Researcher: The target is the head-tail adaptor protein from Alphaproteobacteria: MLNIGKLDRRITIERETEIVKPSGSVVKVWTPLATVWAEVLQQTASEFFTGYGEAETSTVIFRVRYRPGITTADRVSFNGTAYGIKEIKELGRRDALELRGEALKK

The starting minibinder is: GSEEEEFRRLAKETYRILRRALREIAEEEEEEDEEELRRRIREALAETIAGYAGFEDAPEDYDIEEIEREVESE

Predicted structure:
């Protein structure tokens, strides 16, 4: 299922940490959760239709070894760009994960 | 192993991120108590490290004060 020899890119999984201010309000800060090897697969088909009122996006699939605990609230940092994790697909029985990421503009 | 070293490196990086954010908050709210600032950083780091528990080879016990000392001695 997963080709280990193709895990040749380094990515960082990030998660928001909540900080409660003395005033009682909450600030969220992205912090690193894990750095893992990944296969990176670009998807660019949606570029032809960005004019339908949707913001321009870049979609990337990150294939990694299976790890419990990654959620769609997490994001991937790769090559200086953050990707919101929109879908997590388990490959096989705990063999691998595919993380579908969309680049975050802000 | 090297994965333990990576988790330790991530914990130090997390400390630096939290320190920056909490200093900005303290400055905005005109708080100058460095001991309170460091306590808040340690608390936030402890909560973040608790999230590591789902990852293989994550260390089970972190010495938060050691991480703080290493970062603050840079």
């Amino acid at each position: 299922m997963l080709n280990i020899g193709k895990l040749d890119r380094r990515i960082t999984i990030e998660r928001e940490t909540e900080i409660v201010k003395p005033s009682g309000s909450v600030v969220k800060v992205w912090t690193p959760l894990a750095t893992v090897w990944a296969e990176v697969l670009q998807q660019t088909a949606s570029e032809f239709f960005t004019g339908y009122g949707e913001a321009e996006t870049s979609t990337v699939i990150f294939r990694v070894r299976y790890r419990p605990g990654i959620t769609t609230a997490d994001r991937v940092s790769f090559n200086g760009t953050a990707y919101g994790i929109k879908e997590i697909k388990e490959l096989g029985r705990r063999d691998a994960l595919e993380l579908r990421g969309e680049a975050l503009k802000k | 192993g090297s994965e333990e070293e990576e988790f330790r490196r991530l914990a130090k990086e997390t400390y630096r991120i939290l320190r920056r954010a909490l200093r900005e908050i303290a400055e905005e709210e005109e708080e100058e108590d460095e001991e309170e600032l460091r306590r808040r950083i340690r608390e936030a780091l402890a909560e973040t490290i608790a999230g590591y528990a789902g990852f293989e080879d994550a260390p089970e016990d972190y010495d938060i004060e050691e991480i703080e000392r290493e970062v603050e001695s840079e």

Modeller: Every structure here is computed, and every verdict on binding is a prediction from the modelled interface, not a measurement.

Researcher: What happens with Glu6 to Gln and Ile17 to Phe in the binder's first helix, plus Phe55 to Tyr in its second?

Modeller: Predicted binding is much weaker. Originally, Glu6 forms a salt bridge with target Arg10, Ile17 touches target Thr31, and Phe55 rests against target Leu33, Arg67 and Ile70. The edited binder cannot be placed reliably, so no contact explains the drop.

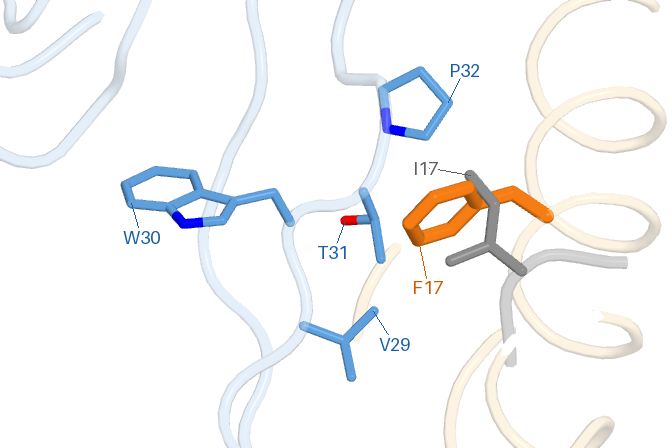
Ile17 to Phe near target Val29 to Pro32, with the old side chain gray, the new one orange and target residues blue. Only one of the repeated predictions is pictured each time, with dashes for its possible hydrogen bonds; the text goes by what most predictions agree on, which may be fewer bonds.

Researcher: And Glu31 to Val in the loop, with Thr48 to Ala and Tyr52 to Arg in the second helix?

Modeller: This design comes out ahead in the prediction and becomes the parent sequence. Val31 keeps the contact with target Pro22, offering a nonpolar partner for its ring. Ala48 replaces a hydrogen bond to target Thr17 with simple packing. Arg52 still lies against target Leu33 and adds a hydrogen bond to the Pro32 backbone. Any of these could contribute.

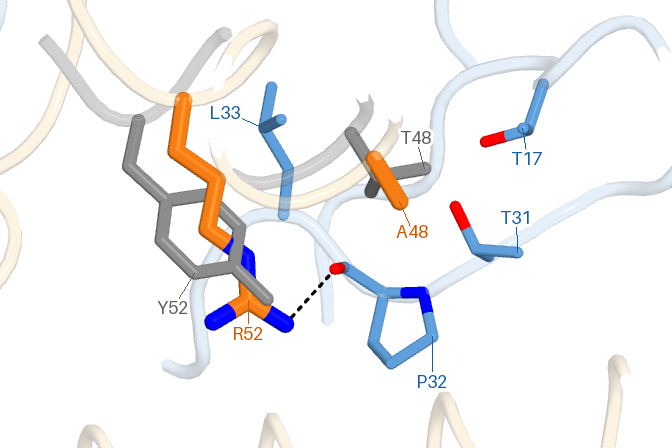
Tyr52 to Arg and Thr48 to Ala beside target Thr17, Pro32 and Leu33.

Researcher: What about Glu13 to Asp and Leu18 to Val in the first helix, with Arg40 to Tyr in the second?

Modeller: The prediction is essentially unchanged, so the parent sequence stays. The shorter Asp13 only grazes target Pro32, and position 18 shifts from target Thr31 to Ile19. Tyr40 gives up arginine's hydrogen bond to the target's Val20 backbone but lies along Val20 to Pro22, which may compensate.

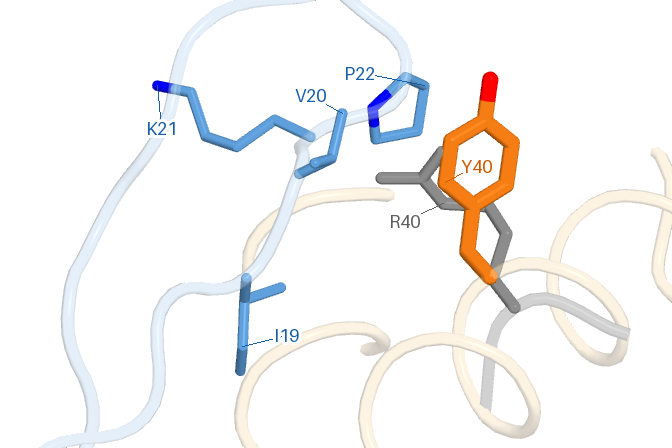
Arg40 to Tyr beside target Ile19 to Pro22.

Researcher: Suppose we make Leu10 to Phe in the first helix, with Gly51 to Ala and Arg52 to Tyr in the second?

Modeller: The predicted effect is neutral. Phe10 keeps target Pro32 but loses Ala34. Ala51 lacks glycine's backbone hydrogen bond to target Arg15, and Tyr52 loses the bond to target Pro32 and merely brushes Leu33. Neither hydrogen bond seems essential.

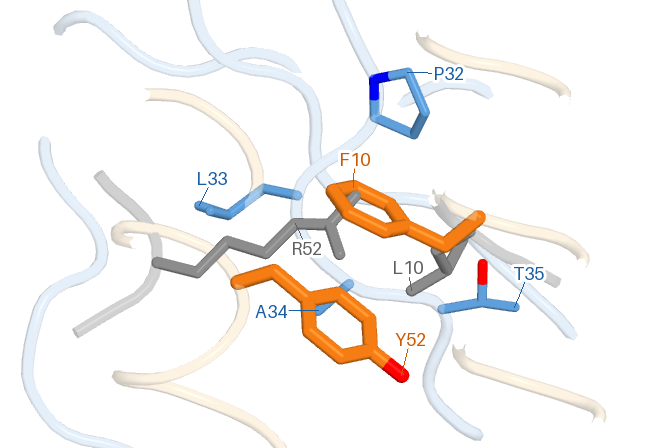
Leu10 to Phe and Arg52 to Tyr near target Pro32 to Thr35.

Researcher: How about Phe55 to Leu, with Asp57 to Gln in the following loop?

Modeller: Predicted binding is about the same. Phe55 spans target Ile13, Leu33, Ala34, Arg67, Gly69 and Ile70. Leucine still covers Leu33, Gly69 and Ile70, and its backbone hydrogen-bonds to Arg67, apparently enough for this largely nonpolar patch. Position 57 makes no lasting contact either way.

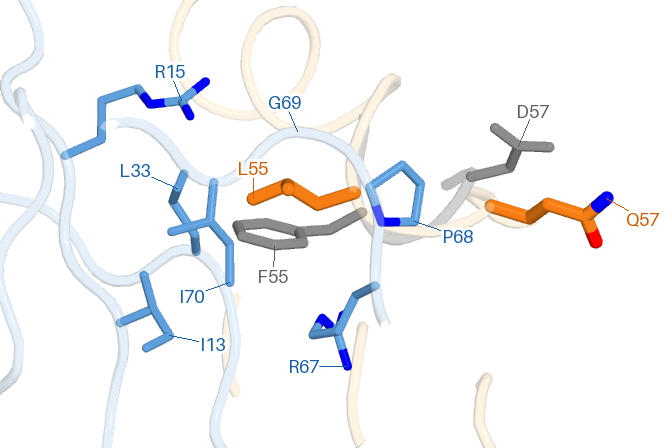
Phe55 to Leu and Asp57 to Gln near target Ile13, Leu33 and Arg67 to Ile70.

Researcher: What do Glu6 to Asp, Leu22 to Lys and Ile25 to Ala do in the first helix?

Modeller: The design is a much poorer predicted binder. Asp6 loses the salt bridge to target Arg10, and Ala25 keeps target Lys21 but loses Val27. Lys22 gains a hydrogen bond to the target's Val20 backbone, but places a charge beside nonpolar Ile19. Weaker hydrophobic packing may be part of the cost.

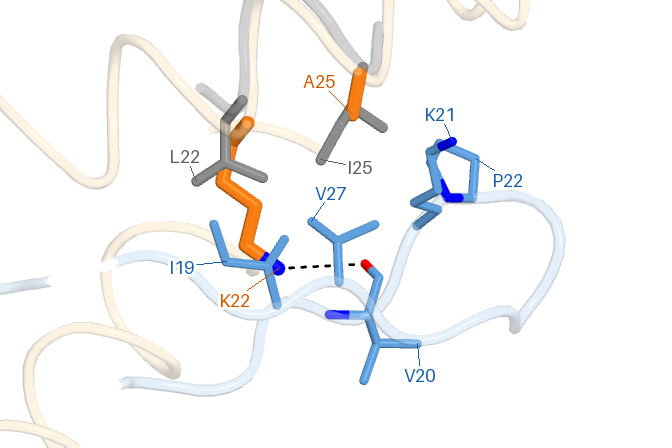
Ile25 to Ala and Leu22 to Lys near target Ile19, Val20, Lys21 and Val27.

Researcher: And Glu6 to Arg and Glu28 to Gln in the first helix, with Glu56 to Ser in the second?

Modeller: It comes out level in the prediction. Salt bridges from Glu6 to target Arg10 and Glu56 to target Arg67 disappear, as does Glu28's faint contact with target Lys21. Both bridges look dispensable here, though a new hydrogen bond from binder Arg52 to target Thr31 may offset their loss.

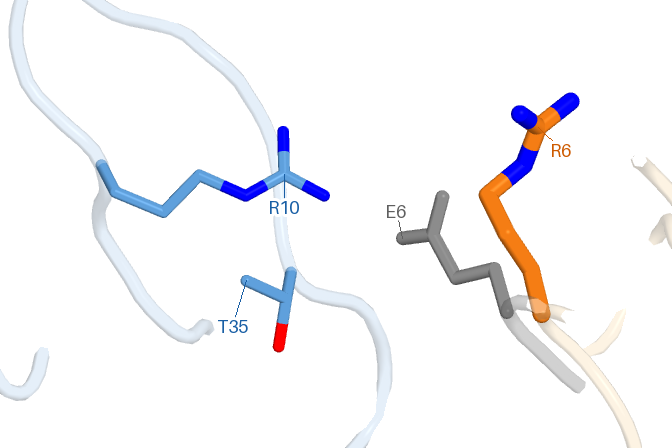
Glu6 to Arg near target Arg10 and Thr35.

Researcher: What follows from Leu10 to Ala, Ala21 to Glu and Leu22 to Val, all in the first helix?

Modeller: The predicted effect is negative. Leu10 sits against target Pro32 and Ala34, whereas alanine scarcely reaches that strand. Glu21 keeps target Val29 and adds Ile19, bringing charge to a greasy surface, while Val22 still touches Ile19. Either the lost bulk or the new charge could be responsible.

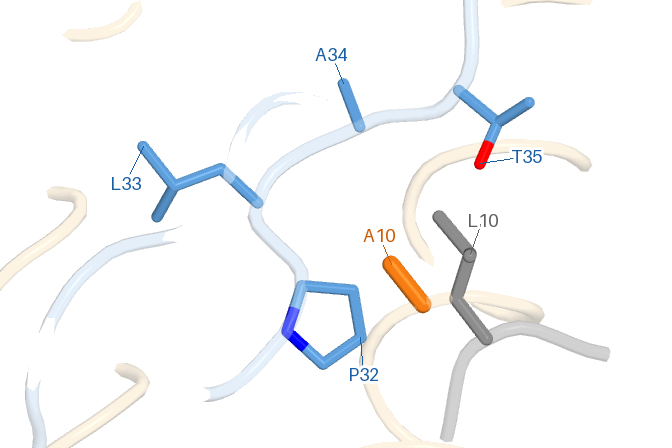
Leu10 to Ala near target Pro32 to Thr35.

Researcher: What about Glu29 to Pro, late in the first helix, with Ala48 to Leu in the second?

Modeller: This is expected to be a far weaker binder. Glu29 forms a salt bridge with target Lys21 and hydrogen-bonds to Ser23's side chain and backbone. Proline does none of this and tends to disrupt helices. Leu48 still touches target Thr17, but its bulk may shift the helix, since binder Arg40 and Gly51 lose their hydrogen bonds to the target.

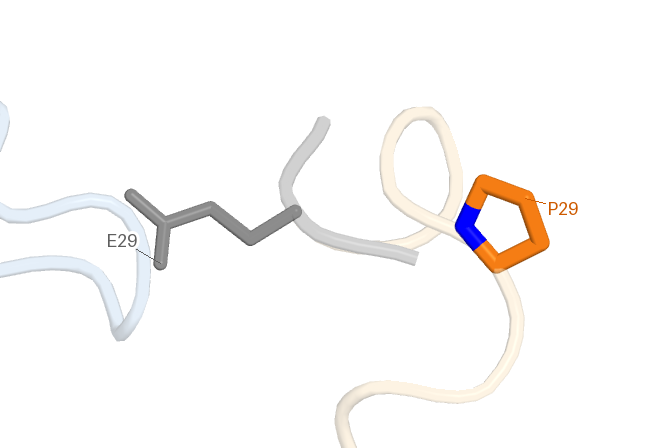
Glu29 to Pro, with the old binder laid onto the new pose and no target residue close enough to draw.

Researcher: And Glu13 to Gln in the first helix, with Ala44 to Arg and Arg52 to His in the second?

Modeller: It falls far behind in the prediction. Gln13 keeps target Pro32. Ala44 hardly meets target Thr17, while arginine hydrogen-bonds to it and the Glu18 backbone. His52 keeps target Leu33 and adds Arg15, but drops the Pro32 bond. Elsewhere, binder Glu29 loses its salt bridge. These mixed changes don't clearly explain so large a drop.

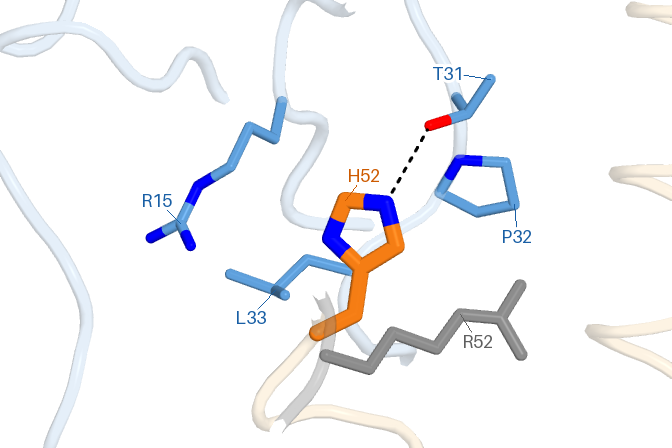
Arg52 to His near target Arg15, Pro32 and Leu33.

Researcher: How does Thr14 to Ser in the first helix fare, with Arg40 to Leu and Arg52 to Met in the second?

Modeller: Predicted binding is stronger, making this the new parent sequence. Ser14 keeps target Thr31 but releases Pro32. Both arginines' hydrogen bonds to the target backbone go, leaving Leu40 against target Val20 and Pro22, and Met52 against target Leu33. Uncharged side chains plausibly suit these nonpolar spots, though no edit is isolated.

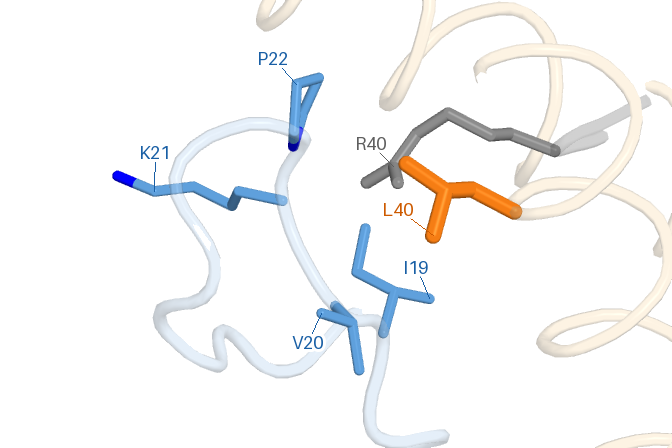
Arg40 to Leu beside target Ile19 to Pro22.

Researcher: What if we combine Ser14 to Thr with Glu29 to Pro?

Modeller: The result is a poorer predicted binder. Position 14 touches target Thr31 either way, while Pro29 again abandons target Lys21 and Ser23. That makes proline the likelier cause.

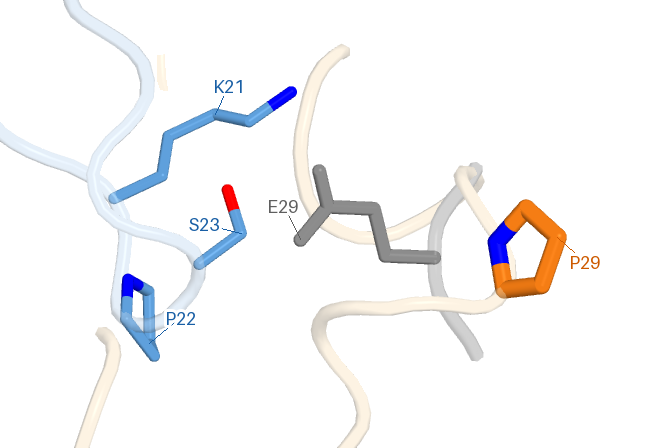
Glu29 to Pro near target Lys21, Pro22 and Ser23.

Researcher: And Glu47 to Arg with Gly54 to Glu, both in the second helix?

Modeller: The predicted effect is positive, and both edits join the parent sequence. Glu47 lies against target Thr17, whereas the longer arginine donates a hydrogen bond to the target's Glu18 backbone. Position 54 has no stable target contact before or after, but replacing glycine may steady the helix.

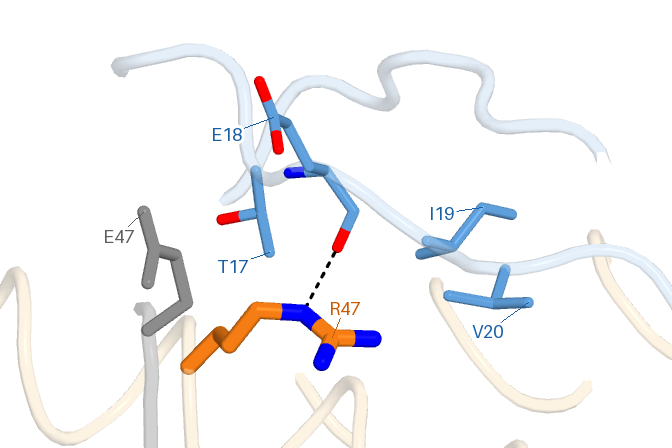
Glu47 to Arg near target Thr17 to Val20.

Researcher: What about Glu6 to Leu, Ala48 to Glu and Phe55 to Ile?

Modeller: Predicted binding is much weaker. Leu6 still touches target Thr35 but loses the hydrogen bond to it and the Arg10 salt bridge. Position 48 leaves target Thr17 to hydrogen-bond with Thr31, and Ile55 loses target Ala34 and the backbone bond to Arg67. Binder Leu40 and Ala44 also lose contacts, suggesting that a large residue at 48 displaces the helix.

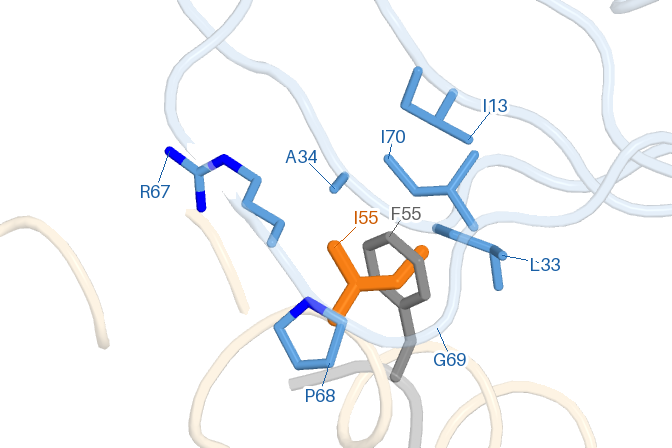
Phe55 to Ile near target Leu33, Ala34 and Arg67 to Ile70.

Researcher: And Glu6 to Gly, Met52 to Trp and Phe55 to Tyr?

Modeller: This design comes out behind in the prediction. Gly6 loses target Arg10 and Thr35. Trp52 keeps target Leu33 and adds a hydrogen bond to the Pro32 backbone. Tyr55 loses target Gly69, Ile70 and the backbone bond to Arg67, perhaps because its hydroxyl suits that patch poorly.

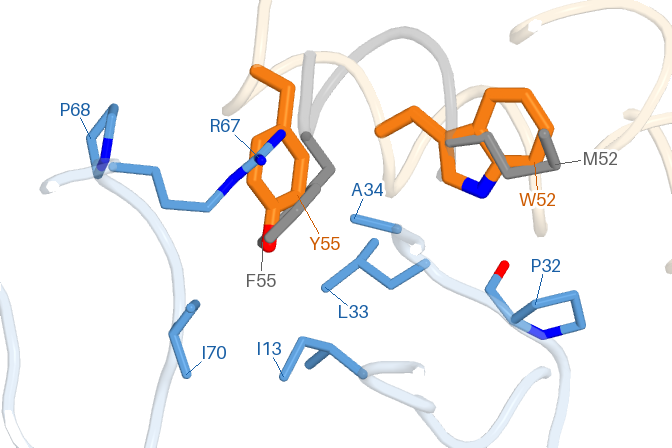
Phe55 to Tyr and Met52 to Trp near target Pro32, Leu33, Arg67 and Ile70.

Researcher: What do Ala21 to Trp and Glu29 to Tyr do?

Modeller: The design is expected to be a much weaker binder. In the parent sequence, Ala21 just brushes target Val29, and Glu29 bonds to target Lys21 and Ser23. No reliable pose emerges with the aromatics, so crowding and lost polar bonds are only guesses.

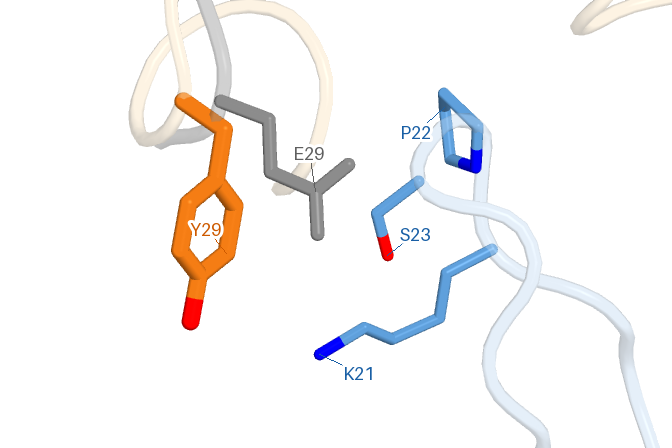
Glu29 to Tyr near target Lys21 to Ser23, with the variant laid onto the earlier design's pose.

Researcher: And Leu10 to Ala, Glu13 to Lys and Leu18 to Lys?

Modeller: The predicted effect is strongly negative. Ala10 loses target Ala34, though it and Lys13 still touch Pro32. Leu18 rests on target Val29 and Thr31, whereas lysine hydrogen-bonds to Thr17 and Thr31 and lies against Ile19. Those bonds may not repay the cost of partly burying a charge.

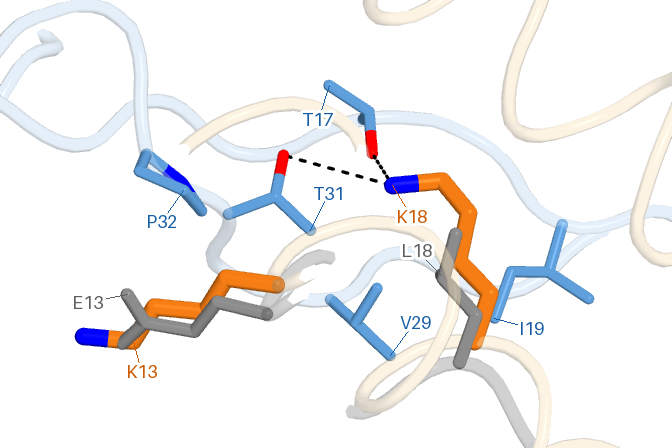
Leu18 to Lys and Glu13 to Lys near target Thr17, Ile19, Val29, Thr31 and Pro32.

Researcher: Which design is best overall?

Modeller: The one carrying Ser14, Val31, Leu40, Arg47, Ala48, Met52 and Glu54. It is a far better predicted binder than the start, with a confidently modelled interface. Its sequence is: GSEEEEFRRLAKESYRILRRALREIAEEEEVEDEEELRRLIREALARAIAGMAEFEDAPEDYDIEEIEREVESE

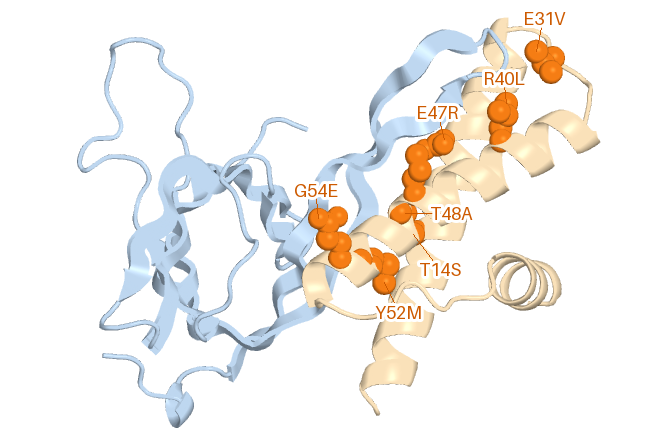
The final complex, with the target pale blue, the binder pale orange and side chains that differ from the start as orange spheres.

Researcher: So what does this target want from a binder?

Modeller: The predictions favor nonpolar coverage of its strands and neighbouring loops, though the grouped edits leave individual roles uncertain. In the binder's first helix, that means leucine or similar bulk at 10 against target Pro32 and Ala34, and aliphatic residues at 18, 22 and 25 along target Val29, Ile19 and Lys21. Further on, binder Val31 and Leu40 meet target Pro22, a small Ala48 fits against target Thr17, and Met52 covers target Leu33. Position 55 favors phenylalanine or leucine across target Leu33, Gly69 and Ile70.

Among polar contacts, the predictions favor binder Glu29 at target Lys21 and Ser23, and Arg47 at the target's Glu18 backbone. The salt bridges from binder Glu6 and Glu56 appear less essential. They argue against alanine at 10, lysine at 18 or 22, large residues at 21, 44 or 48, proline or tyrosine at 29, and tyrosine or isoleucine at 55.